Designing a minibinder against a HicB family antitoxin

The target was a type II toxin-antitoxin system HicB family antitoxin.

Target sequence: MVDQYSIRIHIEEVENGQYLATSDEIPGLIAQGRTIEEAMEIAHDVARRLLESYKEHGDPLPDGLRRAKPGIDLDIAVTA

Starting binder sequence: SEIEDKVRELMKKGKVSLYYIQEYIDEGVYPYLEVEPPPGAELSEEEIEILEEFLEEMREVLEELSQ

This is the structural model for those sequences.
């Protein structure tokens, strides 16, 4: 069975020009960086580690991940 | 970077919310960025160009994360 889900991580500016990355879907996903790029990179690593931990311990993925879909008027995306 | 500072100003004004998305299909991960203006916010042509330039600047980062 194909397993498809997405993780949505909100990036916002906090004091002194730092950026906080959080996800409502994964409460333990918290990352902070001095630039948007740094916050994204740290959030990526944290997300990977959390997902690997779920797999290694046989824990189920959070239910909200399977239904995450952005509602946007302007959709700008970059993929590899 | 200078473009990141401009994006920060848009975020401070409440004109843009920035989301980093990781889409997982089986064992592959496909990261991308989305920008979302709040309802009723209108972006000028110049502001849209700022966001497009930012997303292009971040393209190499996203490619490295898509391993």
């Amino acid at each position: 069975m194909v397993d498809q889900y997405s993780i949505r991580i909100h990036i916002e500016e906090v004091e002194n020009g730092q950026y906080l990355a959080t996800s409502d879907e994964i409460p333990g996903l918290i990352a902070q960086g001095r630039t948007i790029e740094e916050a994204m990179e740290i959030a990526h690593d944290v997300a990977r580690r959390l997902l690997e931990s779920y797999k290694e311990h046989g824990d189920p993925l959070p239910d909200g991940l399977r239904r995450a879909k952005p509602g946007i008027d302007l959709d700008i995306a970059v993929t590899a | 970077s200078e473009i990141e500072d401009k994006v920060r100003e848009l975020m401070k004004k409440g004109k843009v919310s920035l989301y980093y998305i990781q889409e997982y299909i089986d064992e592959g991960v496909y990261p991308y960025l989305e920008v979302e203006p709040p309802p009723g916010a209108e972006l000028s042509e110049e502001e849209i160009e700022i966001l497009e330039e930012f997303l292009e600047e971040m393209r190499e980062v996203l490619e490295e994360l898509s391993q």

All structures and changes in binding described here were computed predictions, not measurements.

Adding threonine in place of Tyr19 and phenylalanine in place of Tyr32 to the binder was predicted to leave binding about the same. On the binder's first strand, Tyr19 had rested against target Arg8 and His10, and the shorter threonine kept only Arg8. Position 32, on the second strand, had no steady target contact with either ring. The starting design remained the reference, meaning the best design so far, from which each mutant was made.

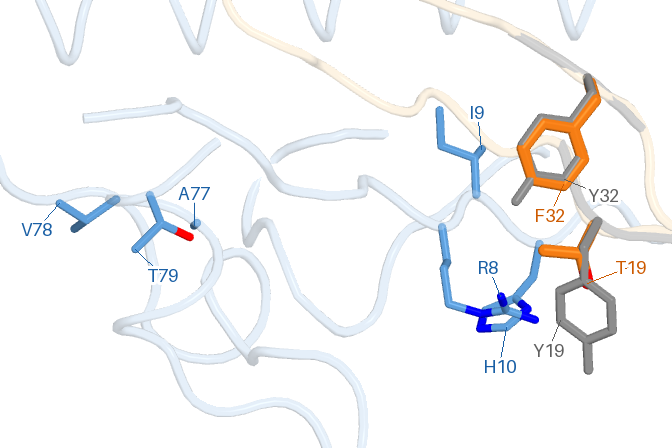
Threonine in place of Tyr19 and phenylalanine in place of Tyr32, with old side chains gray, new ones orange and target residues, including Arg8 and His10, blue. In every panel, a dashed line is a polar contact in that particular model; a bond that most other predictions lack is treated as absent in the text.

With glutamate in place of Tyr19 and phenylalanine in place of Tyr24, predicted affinity moved downward. Binder Tyr24, also on the first strand, had paired its backbone with target Tyr5 and lain against target Tyr5, Ile7 and Leu51. The mutant could not be placed reliably, and the effects of the new charge and the missing hydroxyl could not be separated.

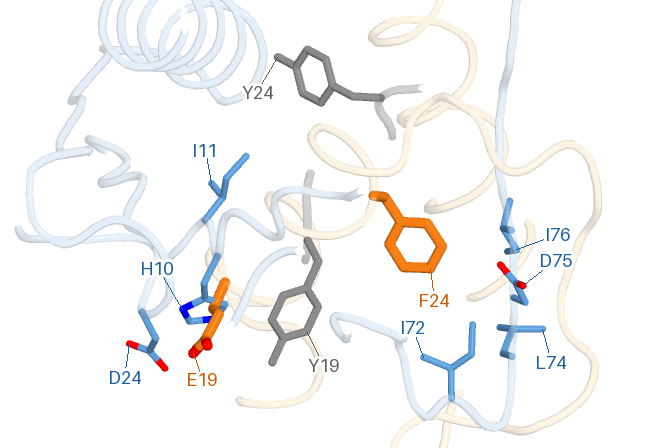
Glutamate in place of Tyr19 and phenylalanine in place of Tyr24, overlaid on the reference pose, with target His10, Ile11 and Ile72.

Once phenylalanine was put in place of Val61, the modelled interaction was essentially preserved. The ring, on the binder's second helix, kept valine's contact with target Glu37 and also reached target Met40. Meanwhile binder Glu4 lost its hold on target Ile36, which may have offset the added packing.

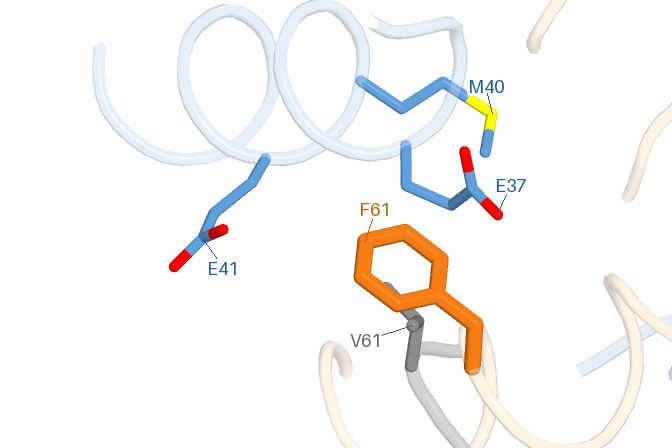
Phenylalanine in place of Val61, with target Glu37, Met40 and Glu41.

When introduced into the binder, proline in place of Leu51 severely impaired predicted binding. This leucine had no steady contact with the target, yet the mutant had no dependable pose. Proline lacks the amide hydrogen that helical bonding needs, so it probably disrupted the second helix.

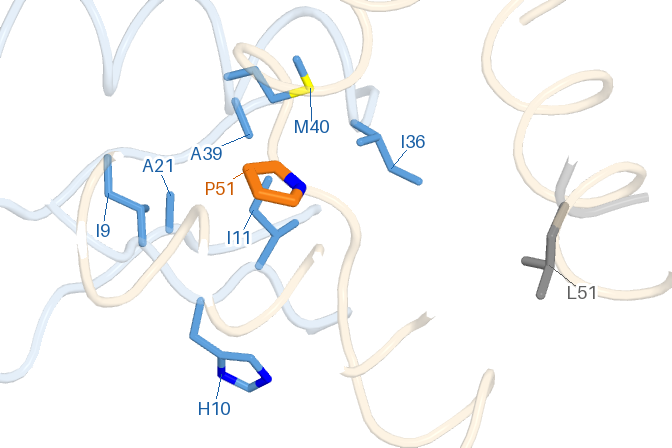
Proline in place of binder Leu51, overlaid on the reference pose, with target Ile11, Ile36 and Met40.

Against the reference, glutamine in place of Leu62 was predicted to give a poorer binder. The leucine had reached from the second helix to target Met40. The mutant's placement was uncertain, but a polar amide plausibly suited that hydrophobic spot less well.

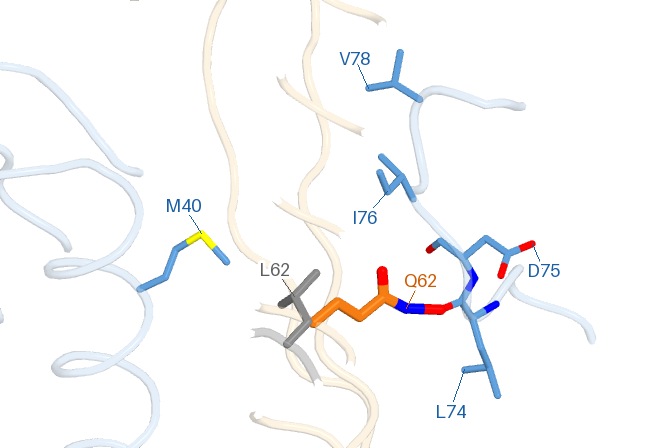
Glutamine in place of Leu62, with target Met40, Leu74 and Ile76.

Adding aspartate in place of Ser17 and lysine in place of Leu33 was expected to make binding much weaker. Binder Ser17, on the first strand, had only grazed target His10, whereas Leu33, on the second, had leaned on target Met40. No reliable pose emerged. Burying a charge beside the methionine was a likely cost, though neither change was tested alone.

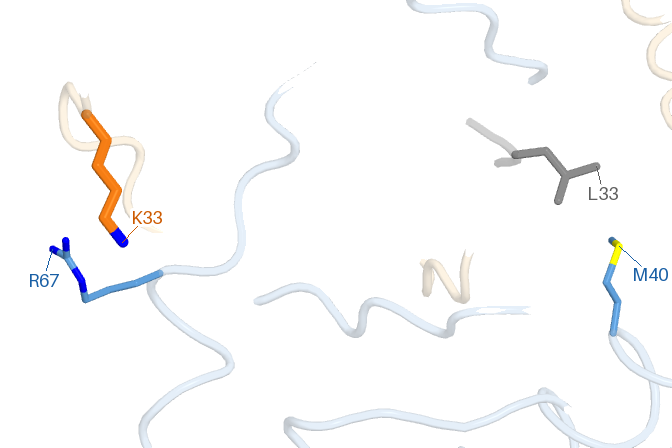
Lysine in place of Leu33, overlaid on the reference pose, with target Met40 and Arg67.

With glutamine in place of Glu4 and isoleucine in place of Val61, computed affinity hardly moved. On the binder's first helix, Glu4 had touched target Thr35 and Ile36 and hydrogen-bonded to the latter's backbone. Glutamine bonded to target Glu37 instead, apparently an even trade. Isoleucine kept valine's contact with that same glutamate.

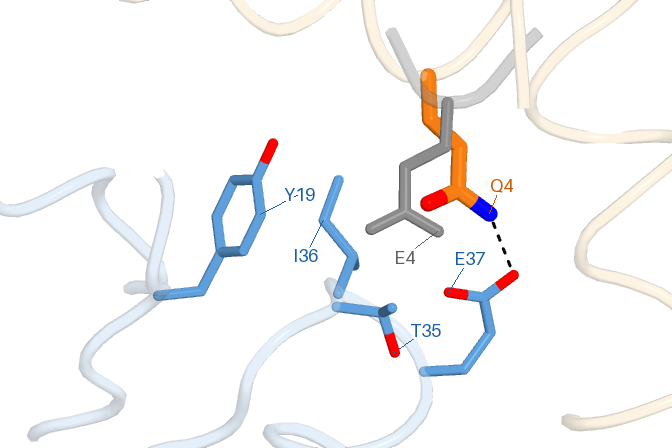
Glutamine in place of Glu4, with target Thr35, Ile36 and Glu37.

Once the binder carried glutamine in place of Glu4, valine in place of Ile25, leucine in place of Tyr32 and aspartate in place of Ser66, the predicted interaction was badly undermined. Binder Ile25 had touched target Gln4, while positions 32 and 66 had no steady target partners. The glutamine had been tolerated before, casting suspicion on the other changes, but without a trustworthy pose the contacts offered no explanation.

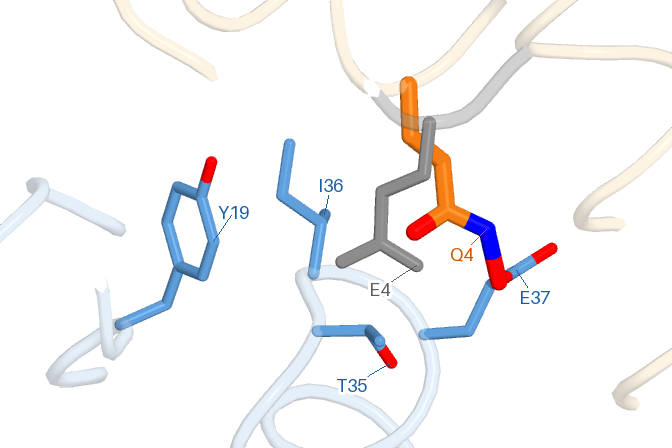
Glutamine in place of Glu4 in this mutant, with target Tyr19, Thr35, Ile36 and Glu37.

When introduced into the second helix, histidine in place of Arg59 had no appreciable effect on predicted binding. Neither side chain steadily engaged the target, so the positive charge seemed dispensable here.

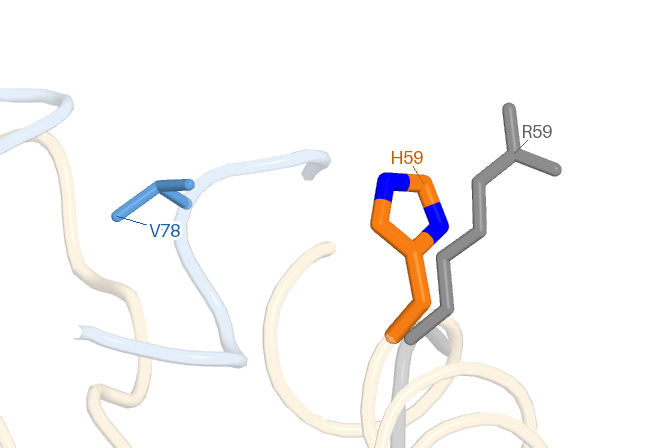
Histidine in place of Arg59, with target Val78.

Against the reference, glutamine in place of Met11, lysine in place of Leu43, methionine in place of Leu51 and phenylalanine in place of Leu65 were predicted to give a far poorer binder. Binder Met11 had contacted target Glu12 and Tyr19, and binder Leu65 had met target His44. The other leucines had no steady target contact and may have supported the fold. The mutant's pose was uncertain, and no single change could be blamed.

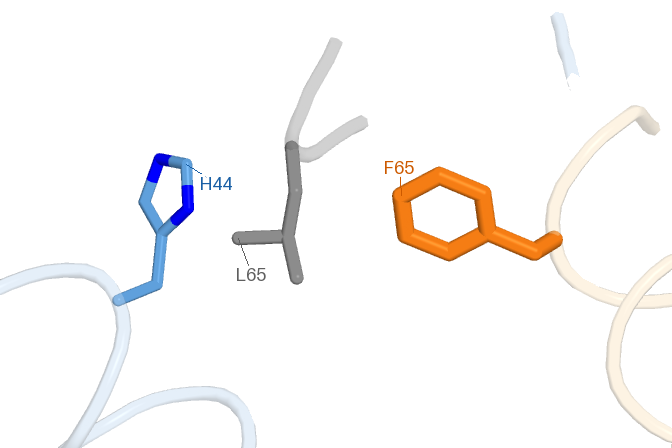
Phenylalanine in place of Leu65, overlaid on the reference pose, with target His44.

Adding leucine in place of Gln22, valine in place of Tyr24, tyrosine in place of Ile25 and phenylalanine in place of Val61 was predicted to make binding tighter. Binder positions 22 and 24 kept their backbone pairing with target Ile7 and Tyr5. Leucine packed against target His44, where glutamine had made a hydrogen bond, and valine gave up side-chain contact with target Ile7 and Leu51. The new tyrosine reached target Ala68 as well as Gln4, and phenylalanine again added target Met40. Because phenylalanine alone had been neutral, the strand changes probably contributed, perhaps through nonpolar packing and valine's preference for strands. This mutant became the reference, carrying all four changes forward.

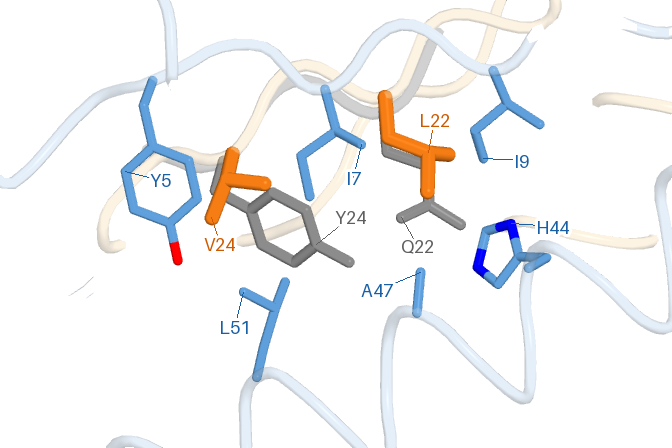
Leucine in place of Gln22 and valine in place of Tyr24, with target Tyr5, Ile7, His44 and Leu51.

With proline in place of Tyr20, alanine in place of Glu23, valine in place of Tyr25 and isoleucine in place of Leu65, predicted affinity fell steeply. Binder Tyr20 had paired its backbone with target Ile9, while the other three had contacts that included target Ser6, Ala68 and Glu41, respectively. No convincing pose remained. Proline could well have broken the strand pairing, although its effect was not isolated.

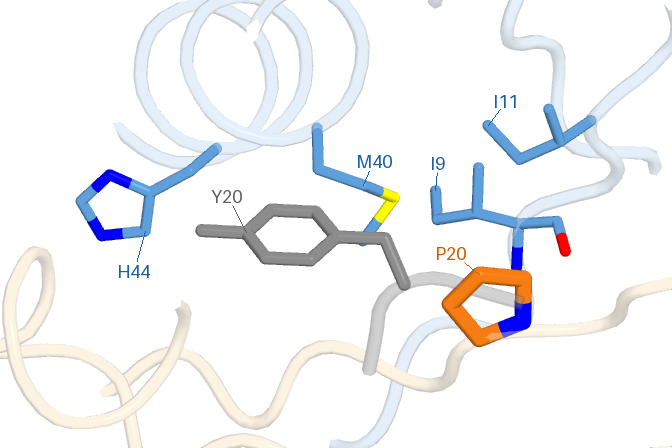
Proline in place of Tyr20, with target Ile9, Met40 and His44.

Once serine stood in place of Tyr19 and glycine in place of Tyr20, the modelled interaction was weakened. Serine hydrogen-bonded to target Arg8 but lost the ring's packing. Glycine kept the backbone pairing while giving up side-chain contacts with target Ile9, Met40 and His44, and the binder shifted. Backbone bonds alone seemed insufficient to seat this stretch of strand.

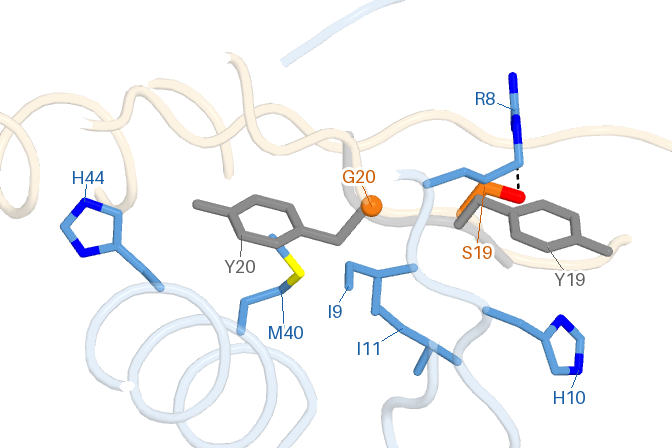
Serine in place of Tyr19 and glycine in place of Tyr20, with target Arg8, Ile9, His10 and Met40.

When introduced into the binder, isoleucine in place of Glu63 left computed binding much as it was. This second-helix position had no lasting target contact before or after, so the added hydrophobic surface presumably went unused.

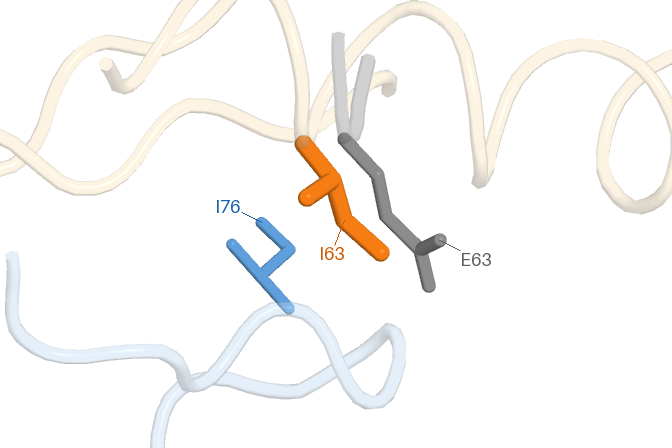
Isoleucine in place of Glu63, with target Ile76.

Against the reference, phenylalanine in place of both Leu18 and Tyr19 was predicted to give a much poorer binder. On the first strand, Leu18 had nestled against target Ile11 and Ile36. Its replacement kept the backbone bond to Ile11 but no longer packed against it, position 19 lost target His10, and the pose shifted. Since that histidine contact had been expendable earlier, an ill-fitting ring at position 18 was the likelier cause, though unproven.

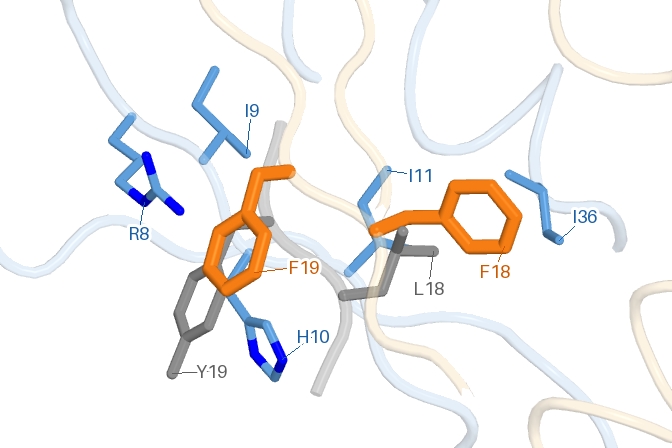
Phenylalanine in place of Leu18 and Tyr19, with target Arg8, His10, Ile11 and Ile36.

Adding leucine in place of Tyr20, proline in place of Ile21, glutamine in place of Glu23 and tryptophan in place of Arg59 was expected to make binding weaker. Leucine still met target Ile9 and Met40, but proline only brushed target Arg8, against which isoleucine had rested. Glutamine lost the hydrogen bond to target Ser6, and tryptophan found no steady partner. Proline within the pairing strand was a plausible culprit.

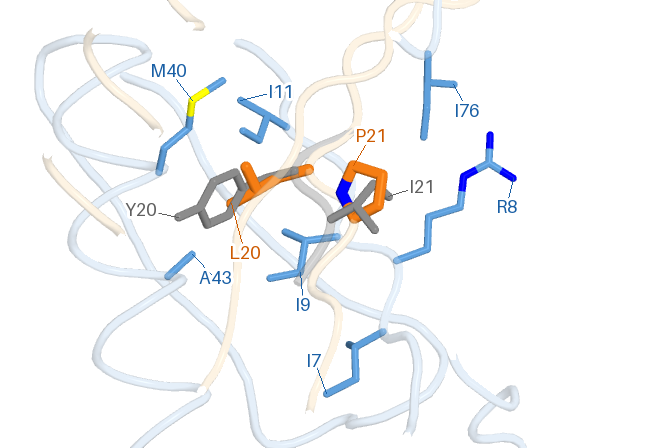
Leucine in place of Tyr20 and proline in place of Ile21, with target Ile7, Arg8, Ile9 and Met40.

With only leucine in place of Tyr20, predicted affinity moved upward. Leucine kept the backbone pairing and the packing against target Ile9 and Met40, while dropping tyrosine's contact and hydrogen bond with target His44. Binder Val24, Leu55 and Arg59 gained contacts with target Ile7, Ile76 and Leu74, respectively, suggesting that the smaller side chain let the surfaces settle together. The previous mutant's loss therefore seemed to stem from its other changes. The leucine was kept in the new reference.

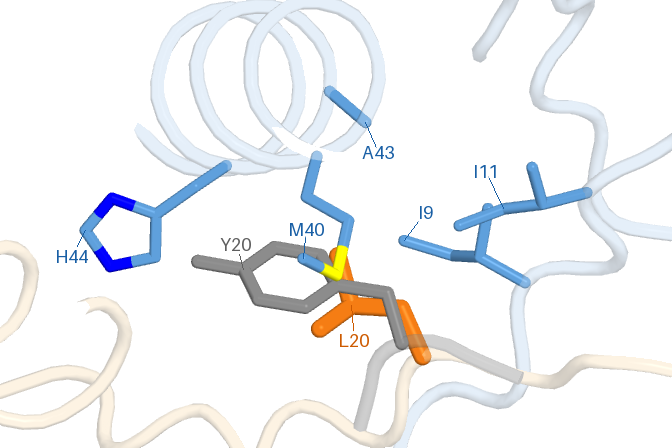
Leucine in place of Tyr20, with target Ile9, Met40, Ala43 and His44.

Once aspartate was put in place of Leu55, the predicted interaction was roughly preserved. This second-helix position lost touch with target Ile76, as did binder Arg59 with target Leu74, and binder Leu18 stopped packing against target Ile11. The contacts did not explain why these losses cost so little, and the reference stayed as it was.

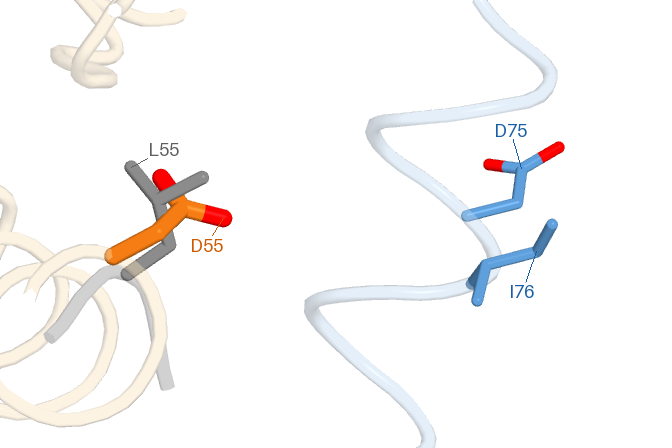
Aspartate in place of Leu55, with target Asp75 and Ile76.

When introduced into the first helix, valine in place of Glu4 and arginine in place of Lys12 improved predicted binding. In the reference, binder Glu4 had sat near the like-charged target Glu37, and valine removed that charge while only skimming the surface. Arginine kept lysine's salt bridge to target Glu13 and added packing against it. Either change could have helped, and both were kept.

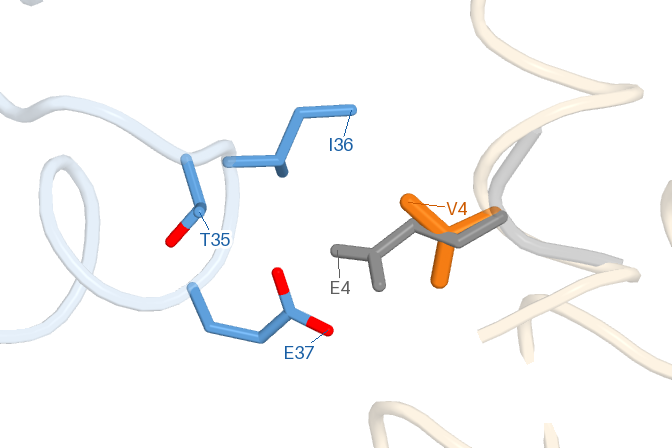
Valine in place of Glu4, with target Thr35, Ile36 and Glu37.

That mutant was the best design overall and was predicted to bind far better than the start. Its new residues were Val4, Arg12, Leu20, Leu22, Val24, Tyr25 and Phe61.

Final binder sequence: SEIVDKVRELMRKGKVSLYLILEVYDEGVYPYLEVEPPPGAELSEEEIEILEEFLEEMREFLEELSQ

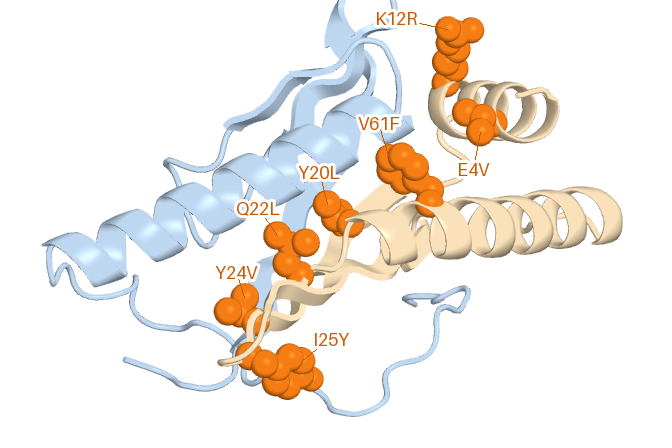
The whole final complex, with the target pale blue, the binder pale orange and side chains that differ from the start as orange spheres.

The predictions favored a binder strand whose positions 18, 20, 22 and 24 paired with the backbone of target Ile11, Ile9, Ile7 and Tyr5. Moderately sized aliphatic side chains suited this register, with leucine at the first three and valine at the fourth covering the target's strand and neighbouring helix. Between them, binder Tyr19 and Ile21 lay against target Arg8 and binder Glu23 bonded to target Ser6, while Tyr25 extended the contact to target Gln4 and Ala68.

Around that strand, the favored design surrounded target Met40 with hydrophobic side chains at binder positions 20, 33, 58, 61 and 62. It also offered target Glu13 a positive charge from position 12 and left position 4 uncharged near target Glu37. The predictions argued against proline in the pairing strand or second helix and against polar or charged residues beside target Met40. Glycine at binder position 20 and an aromatic ring at 18 also looked unfavorable, though each was seen only alongside another change.